The binder covers a mixed face of its target, where short helical stretches meet loops: oily and sulfur-containing side chains lie in the middle, with acidic groups and a few basic ones around them. The target is a calponin-homology domain-containing protein from Rhabditida, and the binder is a nanobody. Both the structures and the binding outcomes described here are computed from modelled complexes, not measured, so whether any of these designs binds in reality is unknown.

Target sequence: MAARTNMFKQMDRVNSSTSPRLMNPNSIKDALLRWVQSRIQGYPNVNVTNFSSSWADGMAFCALIHRFAPDAFDFNKLDAKNRRQNFELAFRVAEEHGICPLLEVDDMILMGDRPDWKCVFTYVQCFYKQFRDHP

Starting nanobody: QVQLQESGGGLVQAGGSLRLSCAASGSLDDMISLGWYRQAPGKQRELVAVILSGGTGYADSVKGRFTISRDNAKNTVYLQMDSLRPEDTAVYYCNARLWTNPGERYWGQGTQVTVSS

This is the structural model for those sequences.
Amino acid sequence: MAARTNMFKQMDRVNSSTSPRLMNPNSIKDALLRWVQSRIQGYPNVNVTNFSSSWADGMAFCALIHRFAPDAFDFNKLDAKNRRQNFELAFRVAEEHGICPLLEVDDMILMGDRPDWKCVFTYVQCFYKQFRDHP
Amino acid sequence: QVQLQESGGGLVQAGGSLRLSCAASGSLDDMISLGWYRQAPGKQRELVAVILSGGTGYADSVKGRFTISRDNAKNTVYLQMDSLRPEDTAVYYCNARLWTNPGERYWGQGTQVTVSS
């Protein structure tokens, strides 16, 4: 609960000092989605349009952590078919860079093509919190 | 910290059904994931079903036969096991991961399920 709500709590605080309309739940999801898209611009064959199916093969997680840790691995050697390996790599590198390990590889594999959007959204919020000041 | 207590295991004939229960000592809303694992003799423990805040997942070996569900008012997770087969024989363990300590797994003591031919 605490990790899942951190970005919402910060956005609620901003809403209290600005317009509440700007921070409704759909606006928060859209803002985070656009942040992700901006940060992974240029990564081949990664197209993030949601917080569920776009993340099912692990490539989007790899792109996102690689953007902030480009020396951790060679993105161009990854294969979307190797879902377990992609999740293992992304979650390990992310944890090494301070991202709370909310997602488990086995859970993501069992969810198949439709990962739980709330859990993915909450985990991606951790990336935003950690890297929001990163160029 | 959470304590988990499984119940509902037993001996059943092939083709039969069992419903496992897992009572948690705290609110299920505090949990990232709730899952059922099983371990047959000489095998590694394997995840068979998981429930998160908005979805469920199943191992291929149990899809269409097992259903995971939760009752938040009773702080209880269920595994409905239908069309049971001898290969489903195992100790079944309830597992939880908490938002406050996501690196830790909490386990029940397990409940034996035996499916006779």

Residue numbers simply count along each chain as shown, so the nanobody's do not follow an antibody numbering scheme. In the starting model, binder Ile32 in CDR1 rests on target Leu102. Framework Leu47 and the CDR2 residues Val50 and Leu52 cover target Leu110, Met111 and Cys119, while Ser53, Gly54 and Gly55 hydrogen-bond to target Asp116. In CDR3, Arg97 and Arg105 face target Glu104, and Trp99 and Pro102 lie against the neighbouring loop and helix. Each design below is compared with the working design, which is replaced only when a variant is predicted to bind better.

The Leu52Met variant is predicted to bind the target far better. Position 52 is in CDR2, and Met52 touches the same target residues as Leu52 did: Met111, Asp116 and Cys119. Elsewhere, binder Ser33 gains a hydrogen bond to target Asp107, while Ser53 loses its bond to Asp116 and Arg97 its salt bridge with Glu104. Methionine's flexible, nonpolar chain probably suits this patch, though the contacts do not account for so large a gain. Met52 joins the working design.

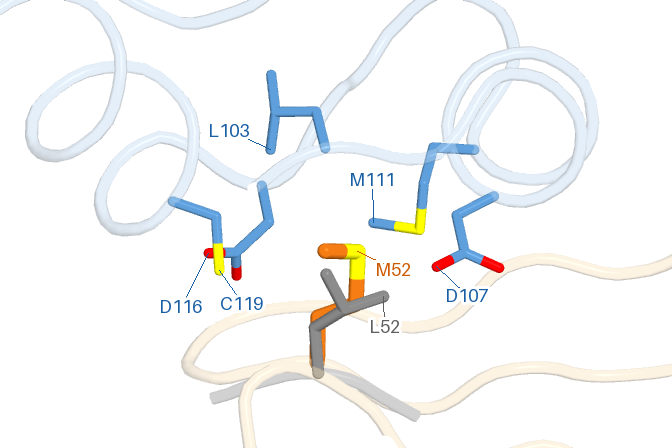
Close-up of Leu52Met, with the old side chain in gray, the new one in orange and target residues including Met111, Asp116 and Cys119 in blue. In every panel, a dashed line is a polar contact in that particular model; the text follows the consensus of the predictions, so the two can differ.

Relative to the working design, Met52Leu + Asn101Ser is predicted to weaken the association with the target. The first mutation restores the original leucine; the second is in CDR3, where neither Asn101 nor Ser101 makes a steady contact. Leu52 keeps the contacts of Met52, but Trp99 moves off target Cys119 and Ser53 off Lys118, even as Ser53 regains a hydrogen bond to Asp116. The result fits a preference for methionine at 52, and Met52 and Asn101 stay.

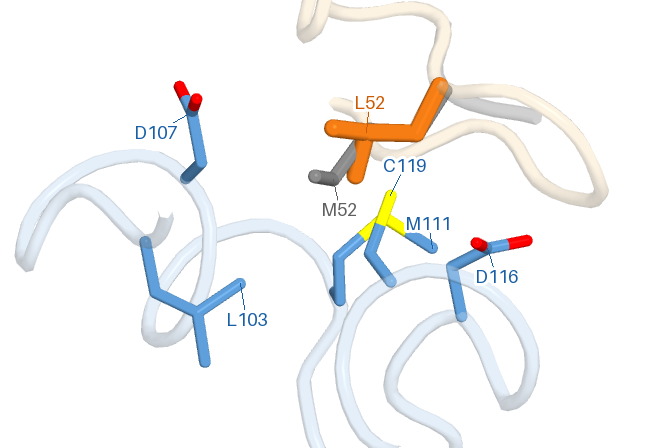
Close-up of Met52Leu, with target Met111, Asp116 and Cys119 among the residues drawn.

With Asp30Lys + Arg97Trp, the binder is expected to hold the target far less firmly. Asp30, in CDR1, only grazes target Met1. Arg97, in CDR3, does more: its side chain hydrogen-bonds to the backbone of target Pro101 and Leu102 and lies against Glu104. The variant's placement on the target is too uncertain for its new contacts to be read. One likely factor is that tryptophan brings no positive charge to the acidic Glu104. Neither mutation is kept.

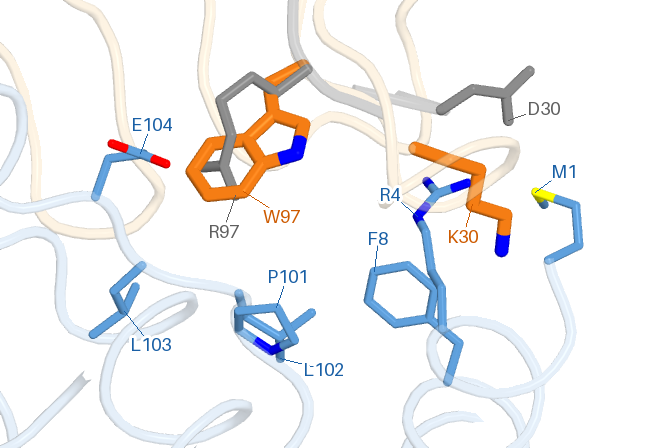
Close-up of Arg97Trp and Asp30Lys, laid onto the earlier design's pose, with target Met1, Pro101, Leu102 and Glu104 among the residues drawn.

It is binding to the target that is assessed for the Ser33Glu + Met52Glu variant; the variant is predicted to bind far less strongly than the working design. Ser33 hydrogen-bonds to target Asp107, and Met52 covers Met111, Asp116 and Cys119. No dependable model of the new interface emerges, but both glutamates would put negative charge near target aspartates, so repulsion is a reasonable inference. The working design keeps Ser33 and Met52.

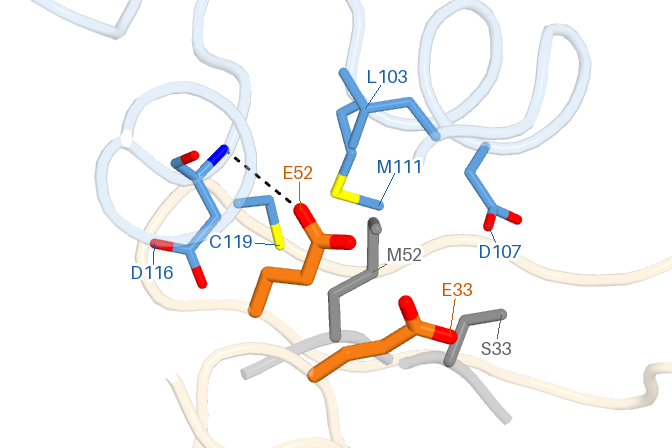
Close-up of Met52Glu and Ser33Glu, with target Asp107, Met111, Asp116 and Cys119 among the residues drawn.

With Ser33Gln + Gly54Arg applied, binding to the target is presumably much reduced. Before the change, Ser33 bonds to target Asp107, and Gly54, in CDR2, offers a backbone hydrogen bond to Asp116. The modelled pose of the variant is unreliable, so the fate of these bonds is unclear. Glutamine's extra bulk at 33 may be part of the problem, but the pair does not show which mutation matters more. Both are dropped.

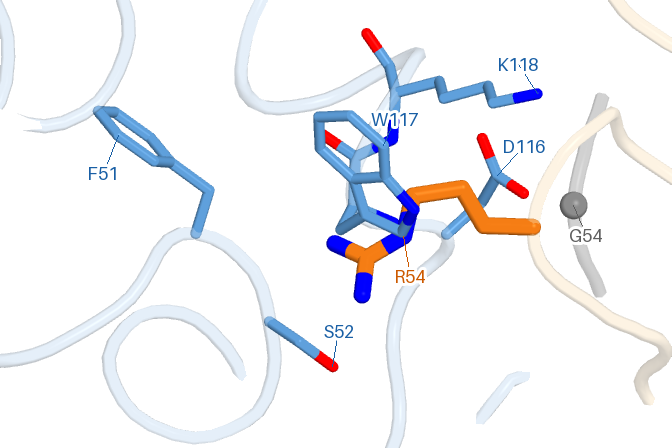
Close-up of Gly54Arg, laid onto the earlier design's pose, with target Asp116 and Lys118 among the residues drawn.

Gly57Leu + Tyr58Ile is predicted to weaken binding to the target severely. These neighbours sit at the end of CDR2, where Gly57 lightly touches target Leu110 and Met111 and Tyr58 brushes Leu110. The replacements are oily, like the surface they face, yet the model finds no trustworthy placement for them. Leucine's added bulk at a glycine position may crowd the interface; the separate effect of Tyr58Ile is unknown. The working design is unchanged.

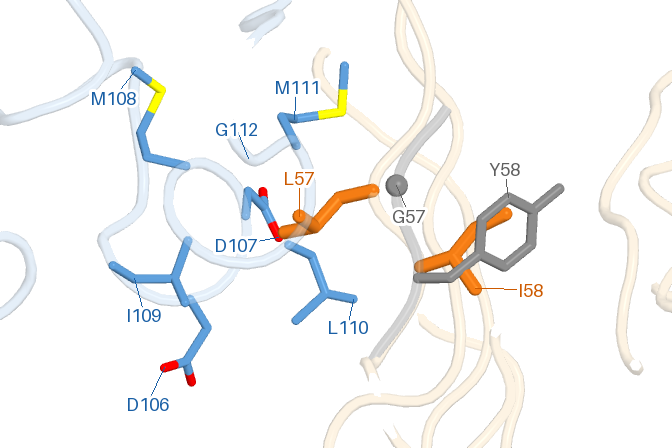
Close-up of Gly57Leu and Tyr58Ile, laid onto the earlier design's pose, with target Leu110 and Met111 among the residues drawn.

The Tyr58Phe variant is predicted to bind the target about as well. Phe58 makes the same slight contact with target Leu110 as Tyr58. The mutation removes only a hydroxyl and keeps the aromatic ring, which suggests that the hydroxyl contributes little here. With no predicted gain, Tyr58 remains.

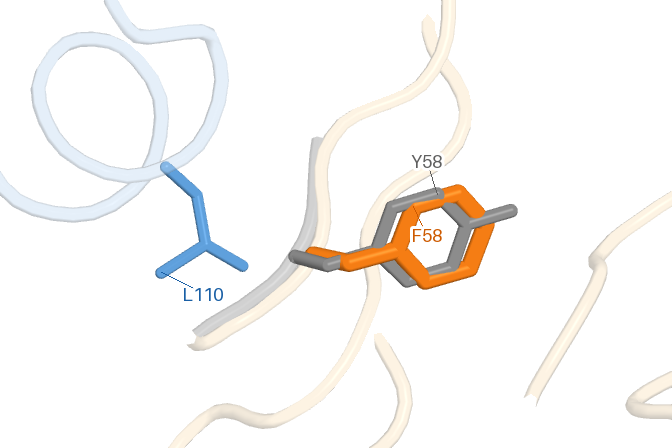
Close-up of Tyr58Phe beside target Leu110.

Relative to the working design, Gly54Glu + Gly55Arg is predicted to strengthen the association with the target. Both glycines, in CDR2, start with only backbone hydrogen bonds to target Asp116, and both replacements keep them. Glu54 adds a salt bridge with target Lys118, while Arg55 lies against Met111, Arg114 and Asp116 and its side chain hydrogen-bonds to the backbone of Arg114. The added charged side chains plausibly help, but the gain cannot be divided between them. Both are carried forward.

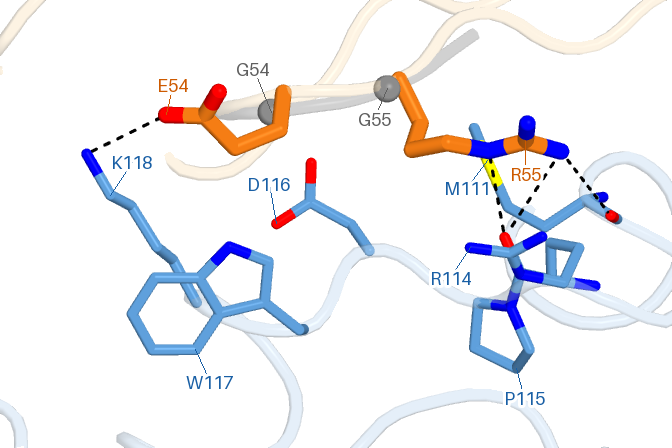
Close-up of Gly55Arg and Gly54Glu, with target Met111, Arg114, Asp116 and Lys118 among the residues drawn.

With Gly57Tyr + Arg97Pro, the binder is expected to hold the target far less firmly. Gly57 grazes target Leu110 and Met111, whereas Arg97 bonds to the backbone of Pro101 and Leu102 and forms a salt bridge with Asp107. The variant's interface cannot be modelled with confidence. Proline has no charge with which to replace that salt bridge, a probable cost, though the bulky Tyr57 may also contribute. Gly57 and Arg97 stay.

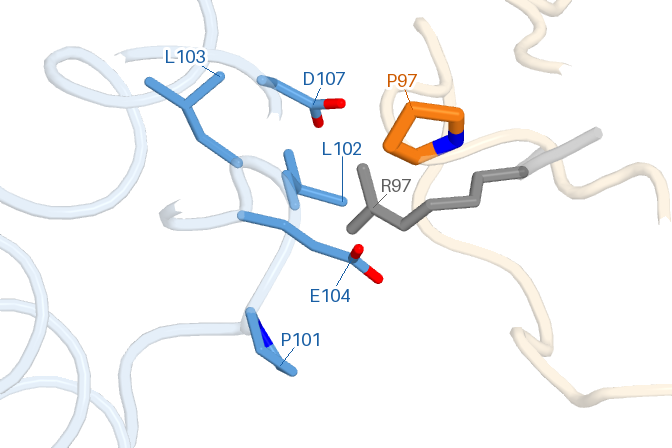
Close-up of Arg97Pro, with target Pro101, Leu102, Glu104 and Asp107 among the residues drawn.

It is binding to the target that is assessed for the Ser53Lys + Thr56Ala variant; the variant is predicted to bind as strongly as the working design. In CDR2, Lys53 retains Ser53's backbone hydrogen bond to target Asp116 and its contact with Lys118, and Ala56 touches Met111 as lightly as Thr56 did. The unchanged contacts agree with the level outcome. Neither mutation is adopted.

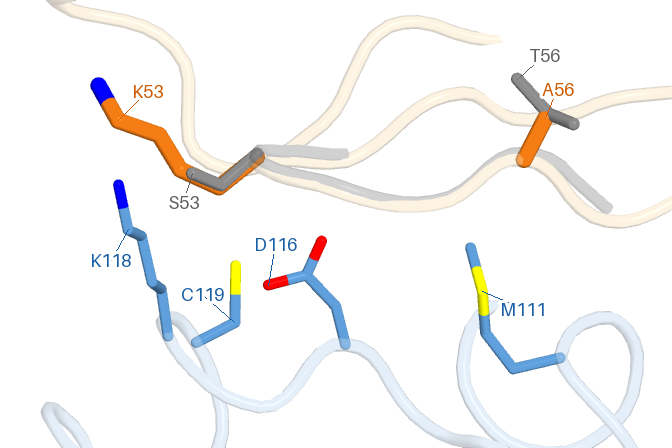
Close-up of Ser53Lys and Thr56Ala, with target Met111, Asp116, Lys118 and Cys119 drawn.

With Ser53Asn + Arg97Lys applied, binding to the target is presumably enhanced. Asn53 hydrogen-bonds to target Asp116 and rests against it, giving up Ser53's contact with Lys118. Lys97 keeps the side-chain hydrogen bonds to the backbone of Pro101 and Leu102, adds contact with Leu102, and pairs with Glu104 instead of Asp107. Ile32 also reaches Cys119, while Glu54 loses its backbone bond to Asp116 and its contact with Lys118. Lysine preserves the positive charge that this acidic region appears to favor, but the two mutations' shares are unresolved. Both enter the working design.

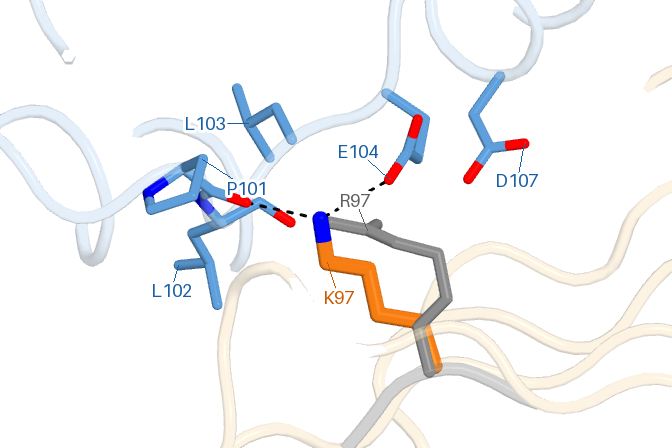
Close-up of Arg97Lys, with target Pro101, Leu102, Glu104 and Asp107 among the residues drawn.

Arg105Lys is predicted to leave binding to the target unchanged. This CDR3 residue lies against target Glu104 and forms a salt bridge with it, and lysine does the same. Nearby, Lys97 exchanges its salt bridge with Glu104 for one with Asp107 and loses some loop contacts, while Trp99 gains Phe8. Keeping the positive charge at 105 is probably what matters most. Arg105 is retained.

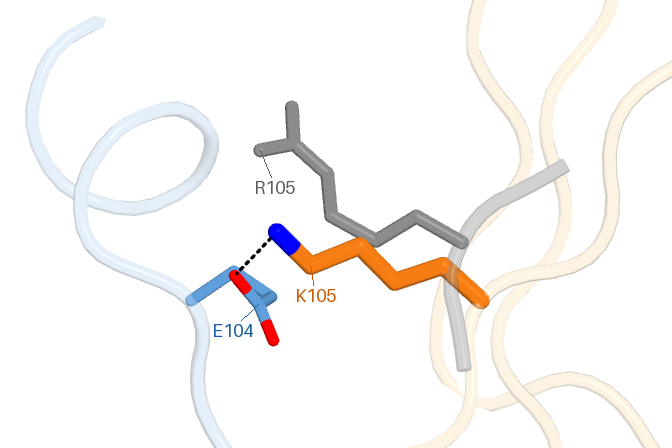
Close-up of Arg105Lys beside target Glu104.

The Glu54Leu variant is predicted to bind the target about as well. By this stage Glu54 only skims target Asp116, and Leu54 does likewise; Met52 picks up a contact with Asp107. With so little contact at stake, the loss of Glu54's charge seems to cost nothing noticeable. The working design keeps Glu54.

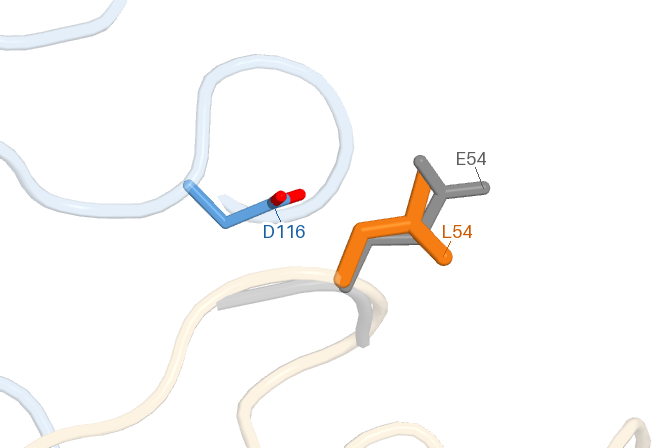
Close-up of Glu54Leu beside target Asp116.

Relative to the working design, Val50Pro + Arg55Ile is predicted to weaken the association with the target. Pro50 touches target Asp107 and Met111 as well as Leu110, which Val50 already covered. Ile55 still meets Asp116 and gains Met111, but loses Arg55's side-chain hydrogen bond to the backbone of Arg114. Isoleucine's nonpolar side chain cannot make that bond, a likely part of the loss, although Pro50 may share the blame. Both original residues stay.

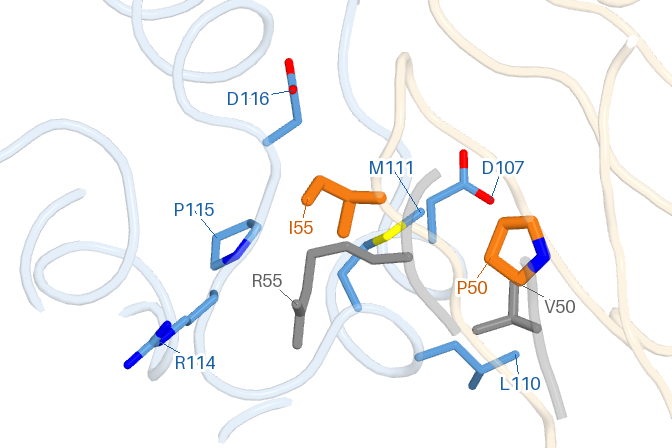
Close-up of Arg55Ile and Val50Pro, with target Leu110, Met111, Arg114 and Asp116 among the residues drawn.

With Gly103Gln + Arg105Tyr, the binder is expected to hold the target less firmly. Gln103 makes fuller contact with target Pro101 than Gly103, but Pro102 moves away from that residue. Tyr105 still touches Glu104, with a hydrogen bond in place of Arg105's salt bridge. Losing the positive charge beside Glu104 is a plausible cause, though Gln103's part is not separated. Neither mutation is carried forward.

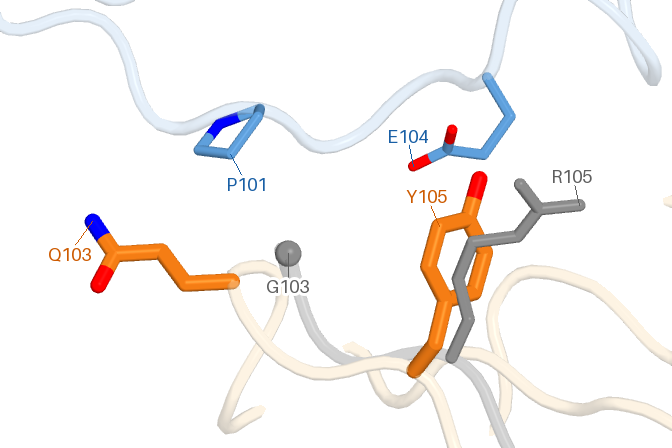
Close-up of Arg105Tyr and Gly103Gln, with target Pro101 and Glu104 drawn.

It is binding to the target that is assessed for the Ile32Pro variant; the variant is predicted to bind less strongly than the working design. Ile32, in CDR1, covers target Leu102 and Cys119, whereas Pro32 makes only slight contact with Cys119. New contacts to Asp107 from Met52 and Arg105 do not appear to compensate. The likeliest reason is lost nonpolar contact, and Ile32 stays.

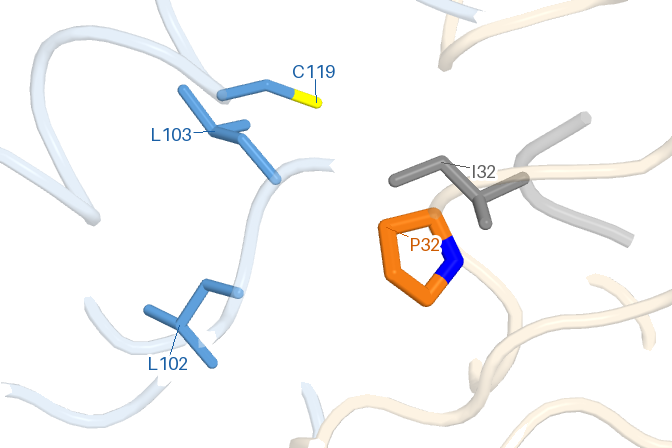
Close-up of Ile32Pro, with target Leu102, Leu103 and Cys119 drawn.

With Gly57Leu applied, binding to the target is presumably much reduced. Here the mutation is tested alone, so the loss belongs to it. Gly57 merely grazes target Leu110 and Met111, and with leucine the model no longer settles on a dependable pose. Crowding by the larger side chain is a fair inference. Glycine remains at 57.

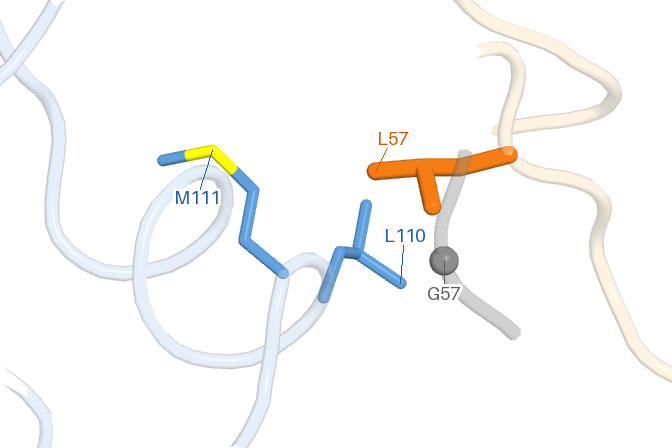
Close-up of Gly57Leu, with target Leu110 and Met111 drawn.

Tyr58Pro + Lys97Leu is predicted to weaken binding to the target severely. Tyr58 has only a light touch on target Leu110, but Lys97 bonds to the backbone of Pro101 and Leu102 and forms a salt bridge with Glu104. The variant's own contacts cannot be read reliably. Leucine cannot supply the lost charge, which probably hurts, while the effect of Pro58 remains unseparated. The working design stands.

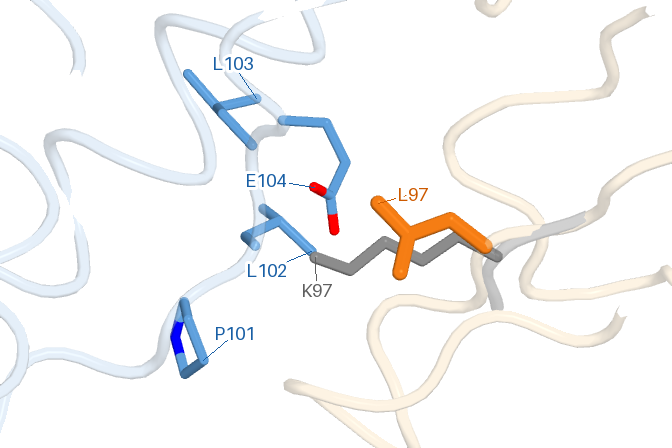
Close-up of Lys97Leu, laid onto the earlier design's pose, with target Pro101, Leu102, Leu103 and Glu104 drawn.

The best design overall is therefore the one carrying Leu52Met, Ser53Asn, Gly54Glu, Gly55Arg and Arg97Lys, and it is predicted to bind far better than the starting nanobody.

Final nanobody: QVQLQESGGGLVQAGGSLRLSCAASGSLDDMISLGWYRQAPGKQRELVAVIMNERTGYADSVKGRFTISRDNAKNTVYLQMDSLRPEDTAVYYCNAKLWTNPGERYWGQGTQVTVSS

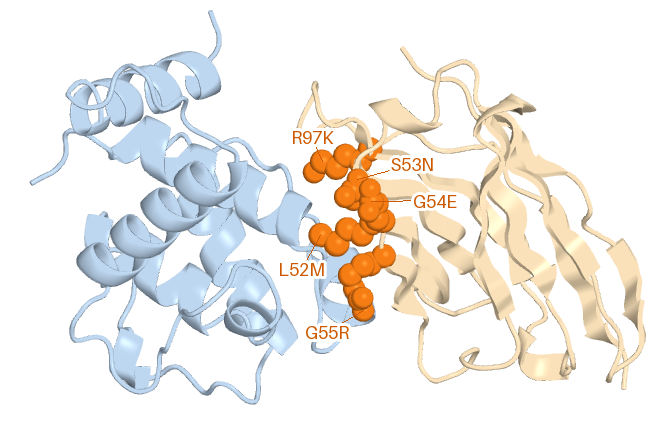
The whole final complex, with the target in pale blue, the binder in pale orange and the side chains that differ from the start as orange spheres.

For this target, the predictions favor a nonpolar centre flanked by positive charge. Met52 is the best residue tried at its position, over target Met111 and Cys119, and Ile32 should stay nonpolar and broad enough to cover Leu102. Position 97 calls for lysine or arginine near Glu104 and Asp107; tryptophan, proline and leucine all coincide with large predicted losses, though always alongside another mutation. At 105, either basic residue serves, while tyrosine does worse in a pair.

Around target Asp116, Asn53 and Arg55 are sensible choices, but their individual benefits are not isolated. Glu54 arrives with a gain, yet leucine later replaces it without a predicted penalty. Gly57 is best left alone: leucine by itself is strongly unfavorable. Position 58 tolerates phenylalanine, whereas isoleucine and proline are untested on their own. Ser33 is best kept, since glutamate and glutamine both appear in much weaker pairs. Above all, the predictions advise against adding negative charge beside the target's acidic residues, removing the positive charges that face them, or putting bulk at Gly57.